# A strand and a helix against a bacterial SGNH esterase

A histidine sits just past the end of a helix in our target, a bacterial SGNH hydrolase-type esterase domain-containing protein. Beside it runs a β-strand, with more helices beyond.

The target: MVNAGSSGDTTAGGLRRLPAILRAHQEIDIFIVELGINDVFRGVDLEQIRENLQAIIDQTRARHPNVAVIVAGMQLPGYSSEDYVSAFGSMFASLAKKNRATSIPFFLEGVAGDPSLNQWDRVHPNAAGQRVLAENVWRVLEPILRKRFAAPNSPRPG

The starting 88-residue minibinder: MKIRLDSKNGVTVRFYVEDGFLVTRIYLKGEEKPIAQILISSEPIEDNIEDSPVAQAMILALKKGFSEGGNEDDIEVYELPEDEEDDQ

The predicted pose of the binder on its target:
Amino acid sequence: MVNAGSSGDTTAGGLRRLPAILRAHQEIDIFIVELGINDVFRGVDLEQIRENLQAIIDQTRARHPNVAVIVAGMQLPGYSSEDYVSAFGSMFASLAKKNRATSIPFFLEGVAGDPSLNQWDRVHPNAAGQRVLAENVWRVLEPILRKRFAAPNSPRPG
Amino acid sequence: MKIRLDSKNGVTVRFYVEDGFLVTRIYLKGEEKPIAQILISSEPIEDNIEDSPVAQAMILALKKGFSEGGNEDDIEVYELPEDEEDDQ
Repeated sequence: MVNAGSSGDTTAGGLRRLPAILRAHQEIDIFIVELGINDVFRGVDLEQIRENLQAIIDQTRARHPNVAVIVAGMQLPGYSSEDYVSAFGSMFASLAKKNRATSIPFFLEGVAGDPSLNQWDRVHPNAAGQRVLAENVWRVLEPILRKRFAAPNSPRPG
Repeated sequence: MKIRLDSKNGVTVRFYVEDGFLVTRIYLKGEEKPIAQILISSEPIEDNIEDSPVAQAMILALKKGFSEGGNEDDIEVYELPEDEEDDQ
């Protein structure tokens, strides 16, 4: 049995392993959670996914009150029921807003479907696509890290 | 306009995996205490959390963000064994 990421592959798994990691570190400045899609594949309903993610946020903040929580958005692959796909995709931003946390939009936004930003398989980003993804992440991380460095008050890209 | 976070002495970013989380520590070069500690809980690809899309994008973002001005060579990225980390 090798699923070394088994603690992080569902929201329930992540929640189960969370107390040990929170105790192991005296101060966590940023916590990024990207969980939920394997829950769907295992038949966990959206309300349970949301409840597990909420619990992860609550426990993290209880142990590390100054942590900045980032909820990374995910989208279901393909197609299908517009209502369900929309509810799943919007759950992450809604959760972040409810908890006054930051959200990262769907990680591949601005990259998916663009042949100039993907490899020949149209699924994996090429170097230019990876730069766009990194910029999406940095846009969220930079203001948080800048507070740690006492950086200029208006870090606005032009 | 891009905002810089580097110091004139550089930055060290260290990654390791603990209990299924990617743990990232950012140090000013020469300092013993991290200035920031980041945890990522993500769905792994195979057995490695650092292969997750978010983890990989964060690694690249930190390299670029701290290397603004062409100083990417000042960023050291390590995967640390847990016992070495305990000496900190």

That histidine is H25. The binder's fourth strand pairs with target residues I30 to E34, while its helix lies against the target helix bearing Q130 and W138. All structures and effects on binding here are computed, not measured. Edits always refer to the binder, and each variant is compared with the baseline, the best design so far.

## The binder's helix and its surroundings

What does D19N/Q56L do? Predicted affinity is higher, and this becomes the baseline. Both positions previously only grazed the target. Now the backbone of loop residue N19 hydrogen-bonds to target R17, and helix residue L56 rests against target Q130, as leucine can along glutamine's nonpolar stem. Either edit could be responsible.

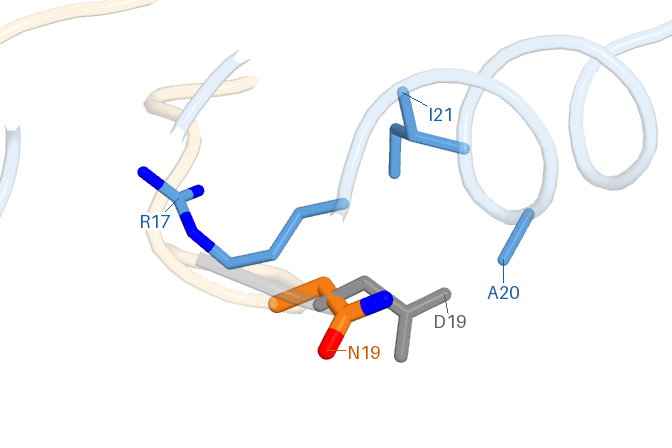
D19N near target R17, A20 and I21, with the old side chain gray, the new one orange and target residues blue. Dashes in these pictures mark polar contacts in a single prediction; the text follows the consensus of the predictions, so the two can differ.

How does Y16D/G20E/V54N/A57D fare? It is predicted to bind far more weakly. Loop residue E20 gains a salt bridge to target R17 and N54 a hydrogen bond to target E34, while D16 loses a faint touch on H25. In the helix, D57 keeps target L133 but loses F107. A charge in that greasy spot may outweigh the new bonds.

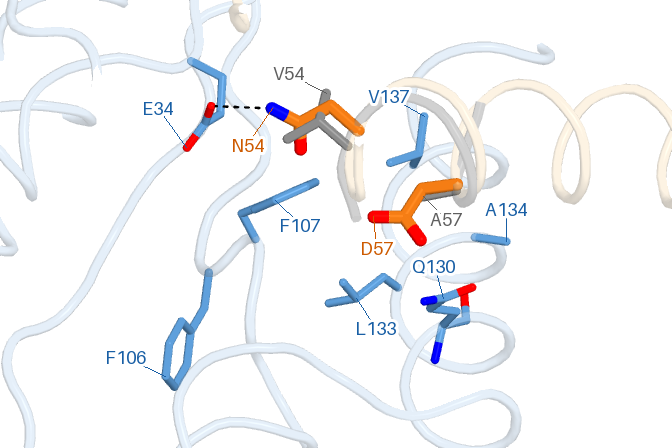
A57D and V54N with target E34, F107 and L133.

What about A36H/L62W? The calculation disfavors it. Strand residue H36 reaches target D29 and F149, and helix residue W62 adds target L145 to leucine's contact with W138. The extra contacts do not explain the decline.

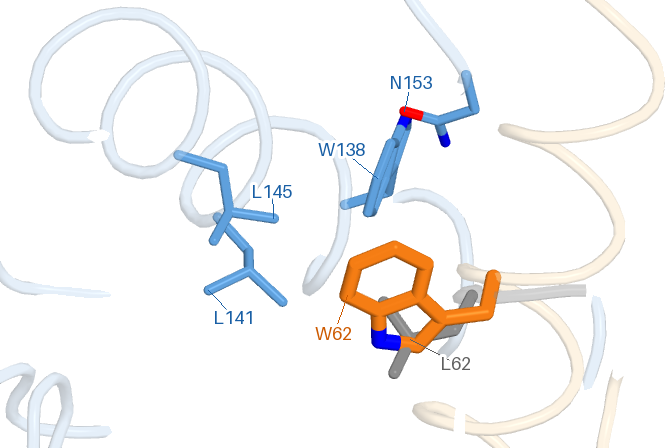
L62W beside target W138, L141 and L145.

Where does I35M/I38M/M58Y/L60Q land? Predicted affinity is lower. The strand methionines retain their partners, target F149 and I30. In the helix, Y58 trades target L141 for I32 and V137, and Q60 lets go of Q130. Polar groups may suit this largely nonpolar face poorly.

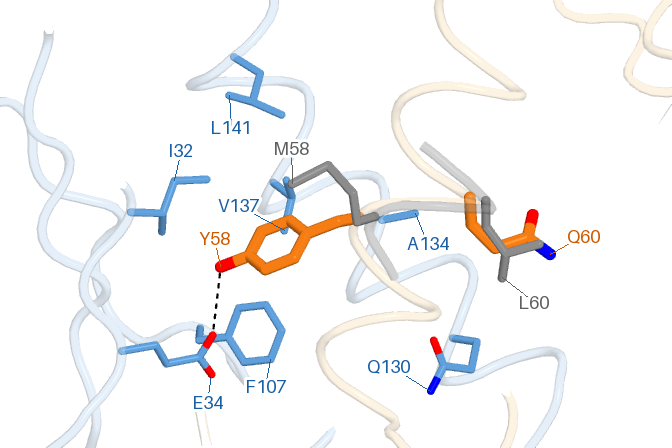
M58Y and L60Q among target I32, Q130, V137 and L141.

And L62Y alone? The calculation strongly disfavors it. Tyrosine touches target L145 but gives up W138. With tryptophan also part of a weaker variant, this position seems to fit leucine better than a bulky ring.

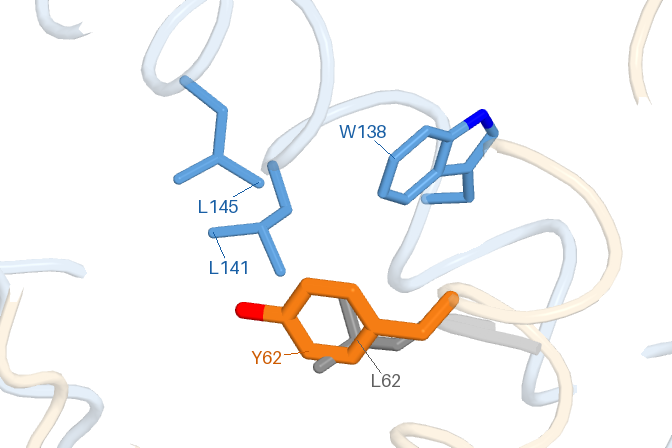
L62Y near target W138, L141 and L145.

## The paired strand and its neighbors

What comes of I38V/L39K/S41D/S42A? It is predicted to bind more weakly. Strand pairing survives, K39 hydrogen-bonds to target H25, and D41 forms a salt bridge with R17. But A42 loses serine's bond to target E34, and lysine brings charge among target I21, I28 and F31, both plausible costs.

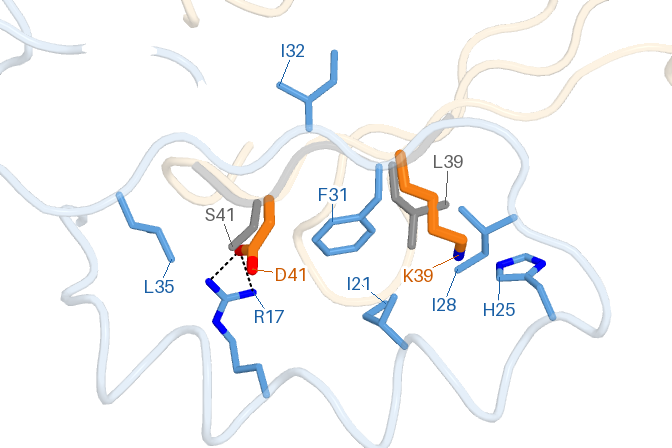
L39K and S41D with target R17, I21, H25 and F31.

How does I38V/L60T compare? Predicted affinity is lower. V38 touches target I32 as well as I30, while T60 moves from target Q130 to A134. Both side chains shrink, and threonine is a poor helix former, but their effects cannot be separated.

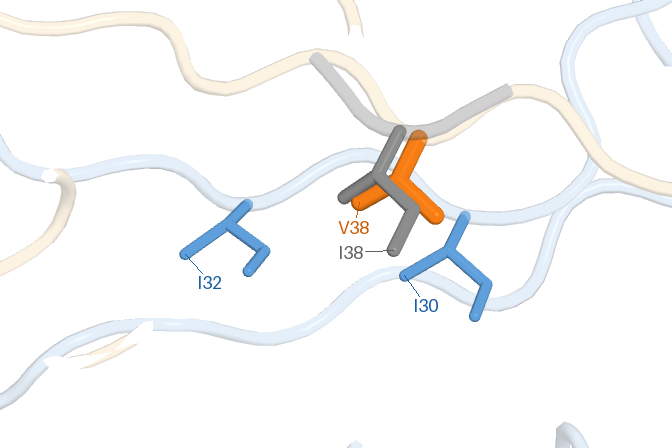
I38V beside target I30 and I32.

What happens with I26A/M58W? Binding is predicted to be much weaker. In the third strand, A26 no longer reaches target L145. W58 keeps target L141 and adds I32, but nearby binder L62 loses W138. As with tyrosine, a large ring at 58 may crowd the interface.

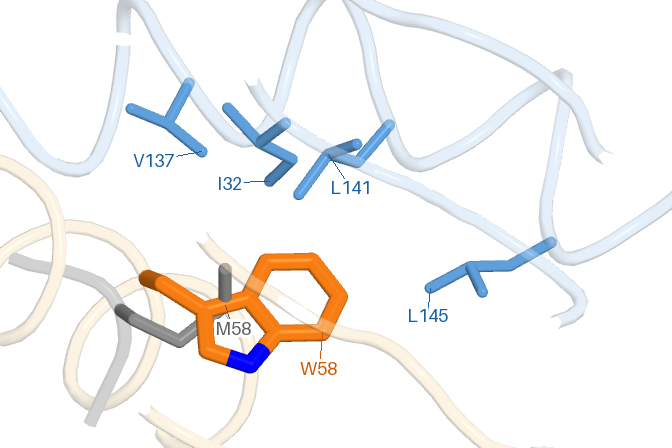
M58W among target I32, V137, L141 and L145.

## Loops and peripheral contacts

Does P44V matter? Predicted affinity is essentially unchanged, so the baseline stays. Valine gives up proline's contacts with target G8 and D9, but its loop neighbor E43 gains hydrogen bonds to the target backbone, perhaps compensating.

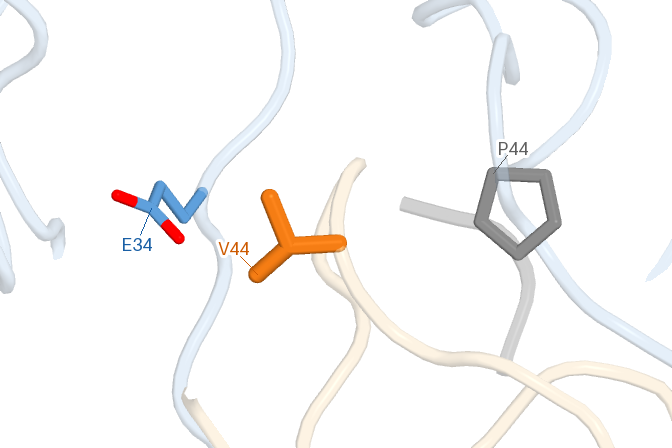
P44V near target E34, with the old binder laid onto the new pose.

What of V23G/I35E/E43Q/A61V? It is strongly disfavored by the calculation. G23 loses target H25, E35 places a charge beside target F149, and Q43 settles against G8. V61 adds target L141, but binder L62 again loses W138. Flexible glycine may also unsettle the third strand.

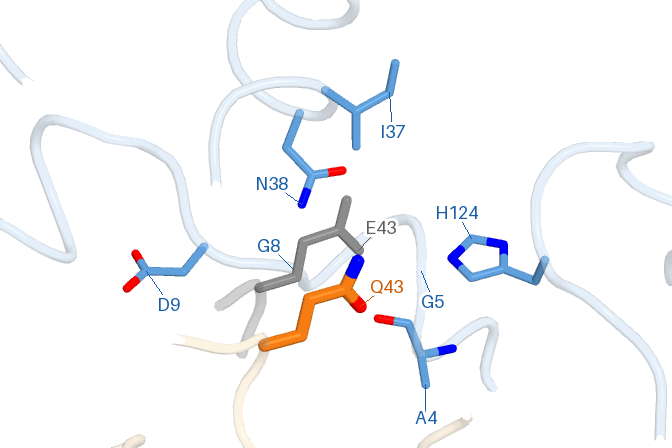
E43Q near target G8, D9 and N38.

How does E18D/Q37I/L60I/A61N turn out? Predicted affinity is far lower, and the binder cannot be placed reliably. In the baseline, E18 and Q37 hydrogen-bond to target H25, L60 meets Q130, and A61 nestles against A134, V137 and W138. Disturbing these together may be too much, though the new contacts are unknown.

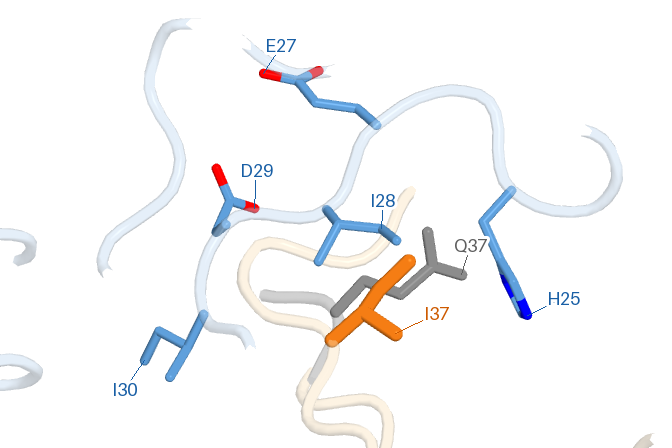
Q37I with target H25, E27, D29 and I30.

And G20E/I35L/E43W/A61P? The calculation disfavors it heavily, again without a trustworthy pose. Positions 20 and 43 had only glancing contacts, and I35 lay against target F149. Helix-breaking proline at 61 is a natural suspect, though untested alone.

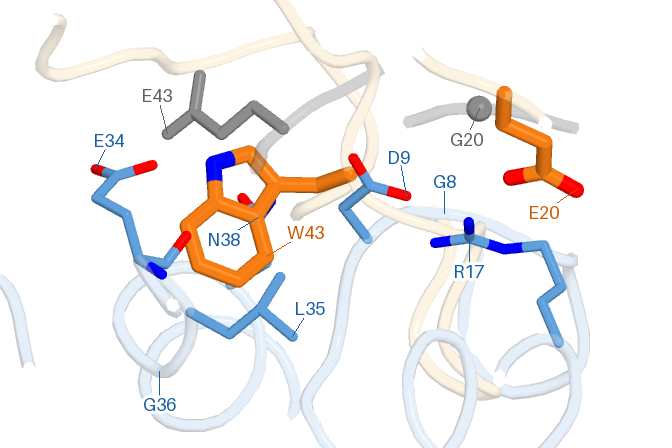
E43W and G20E near target D9, R17 and E34, with the variant laid onto the earlier design's pose.

## Along the edge of the sheet

What does A36N do? It is predicted to bind more tightly and becomes the baseline. Alanine only brushed target D29, whereas asparagine sits against it. A small polar side chain plausibly suits this polar spot at the start of the target strand.

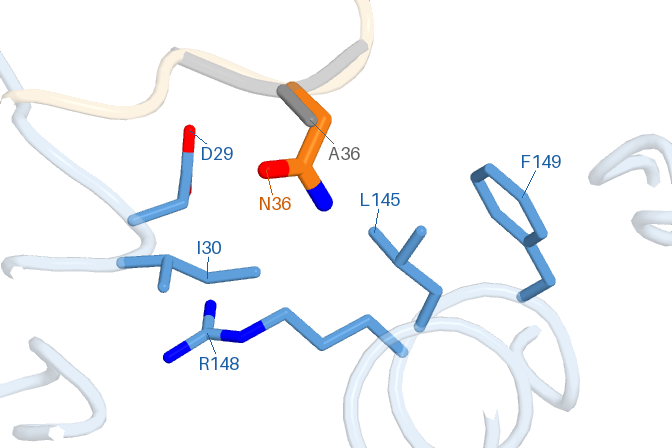
A36N with target D29, I30 and F149.

How about E18K/L39P? Predicted affinity is lower, and the pose moves. K18 touches target I21 but loses glutamate's hydrogen bond to H25. P39 loses both leucine's hydrophobic contacts and its pairing with target I30 and I32, probably because proline has no backbone NH to donate.

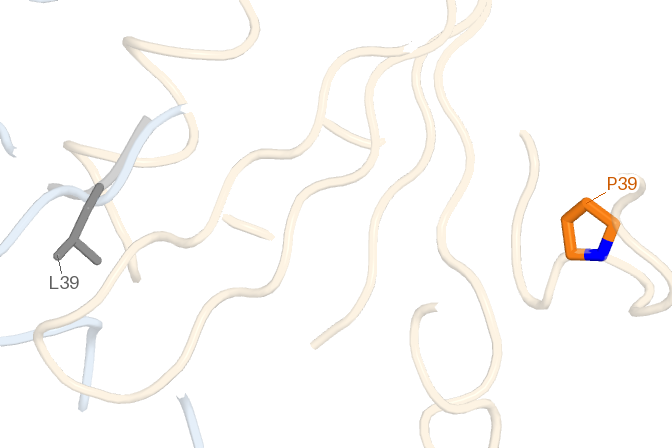
L39P, with the old binder laid onto the new pose and no target residue close enough to draw.

Does E43G make a difference? The calculation rates it about level, and it is not kept. The loop loses a hydrogen bond to target N38 and the binder shifts, losing some bonds to H25 while gaining contacts with L145 and F149. These changes may cancel.

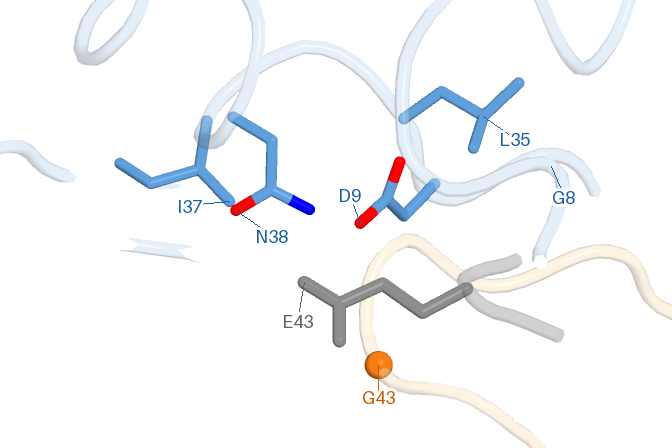
E43G near target G8, D9 and N38.

What follows from L28K/A57S? The variant is predicted to bind more weakly. Loop residue K28 loses leucine's contact with target P155. S57 hydrogen-bonds to target Q130 but, like aspartate earlier, loses F107, hinting that this helix position prefers to be nonpolar.

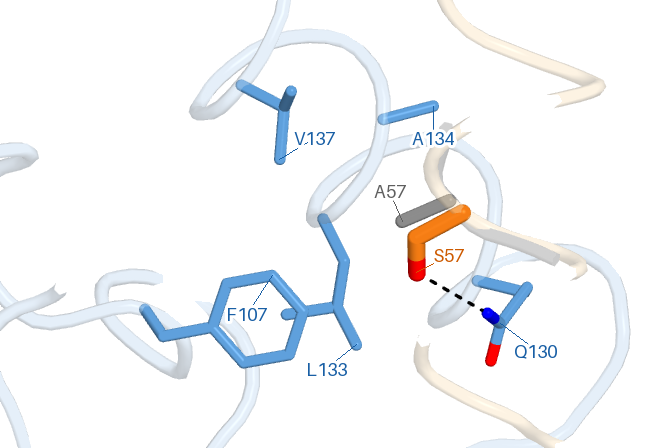
A57S with target F107, Q130 and L133.

Where does Q37L/I38F/L39F/P44Y lead? Predicted affinity is higher, and the edits are kept. The strand slips by one residue, so N36 inherits Q37's backbone bonds and L37 lies against target I30 and I32. F38 takes over L39's pairing and its place among target I21, I28 and F31. F39 meets target I32 and F107, while Y44 covers G8, D9 and R17. Rings may fill these hydrophobic patches well, but no single edit can be credited.

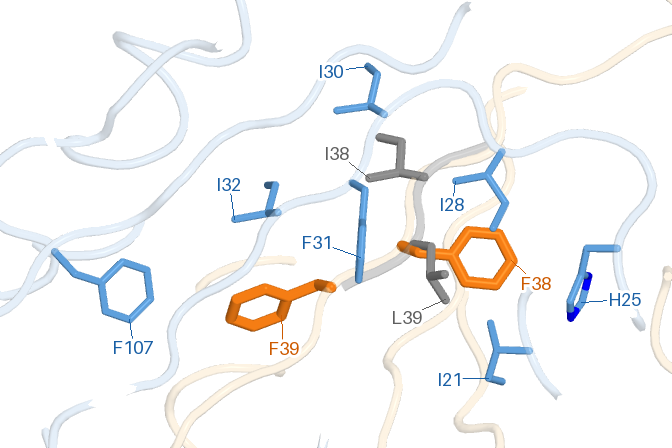
I38F and L39F among target I21, H25, F31, I32 and F107.

## What this target wants

That last variant is the best overall, carrying D19N/A36N/Q37L/I38F/L39F/P44Y/Q56L. Its modelled interface is confident, and its predicted affinity is far higher than at the start.

The final sequence: MKIRLDSKNGVTVRFYVENGFLVTRIYLKGEEKPINLFFISSEYIEDNIEDSPVALAMILALKKGFSEGGNEDDIEVYELPEDEEDDQ

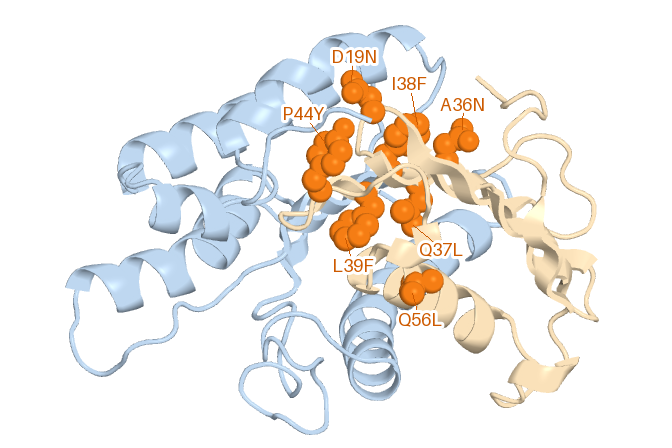
The final complex, with the target pale blue, the binder pale orange and side chains that differ from the start as orange spheres.

The predictions favor a strand paired with target I30 to E34 and hydrophobic on both faces. Binder F38, I40 and F21 cover the side with target F31, while L37 and F39 cover I32. Polar residues suit the margins, with N36 by target D29, E18 and R25 at H25, and S41 and S42 at E34.

In the binder's helix, the favored designs keep alanine at 57 and 61, flexible methionine at 58, and leucine at 56, 60 and 62. Binder I26 and I35 cover target L145 and F149, while loop positions 43 and 44 appear tolerant.

The calculations argue against bulky rings at 58 or 62, polar residues at 57, charges in hydrophobic patches, and proline within the paired strand or helix. Most of these warnings come from combined edits and remain inferences. New salt bridges to target R17 do not rescue either variant that makes them.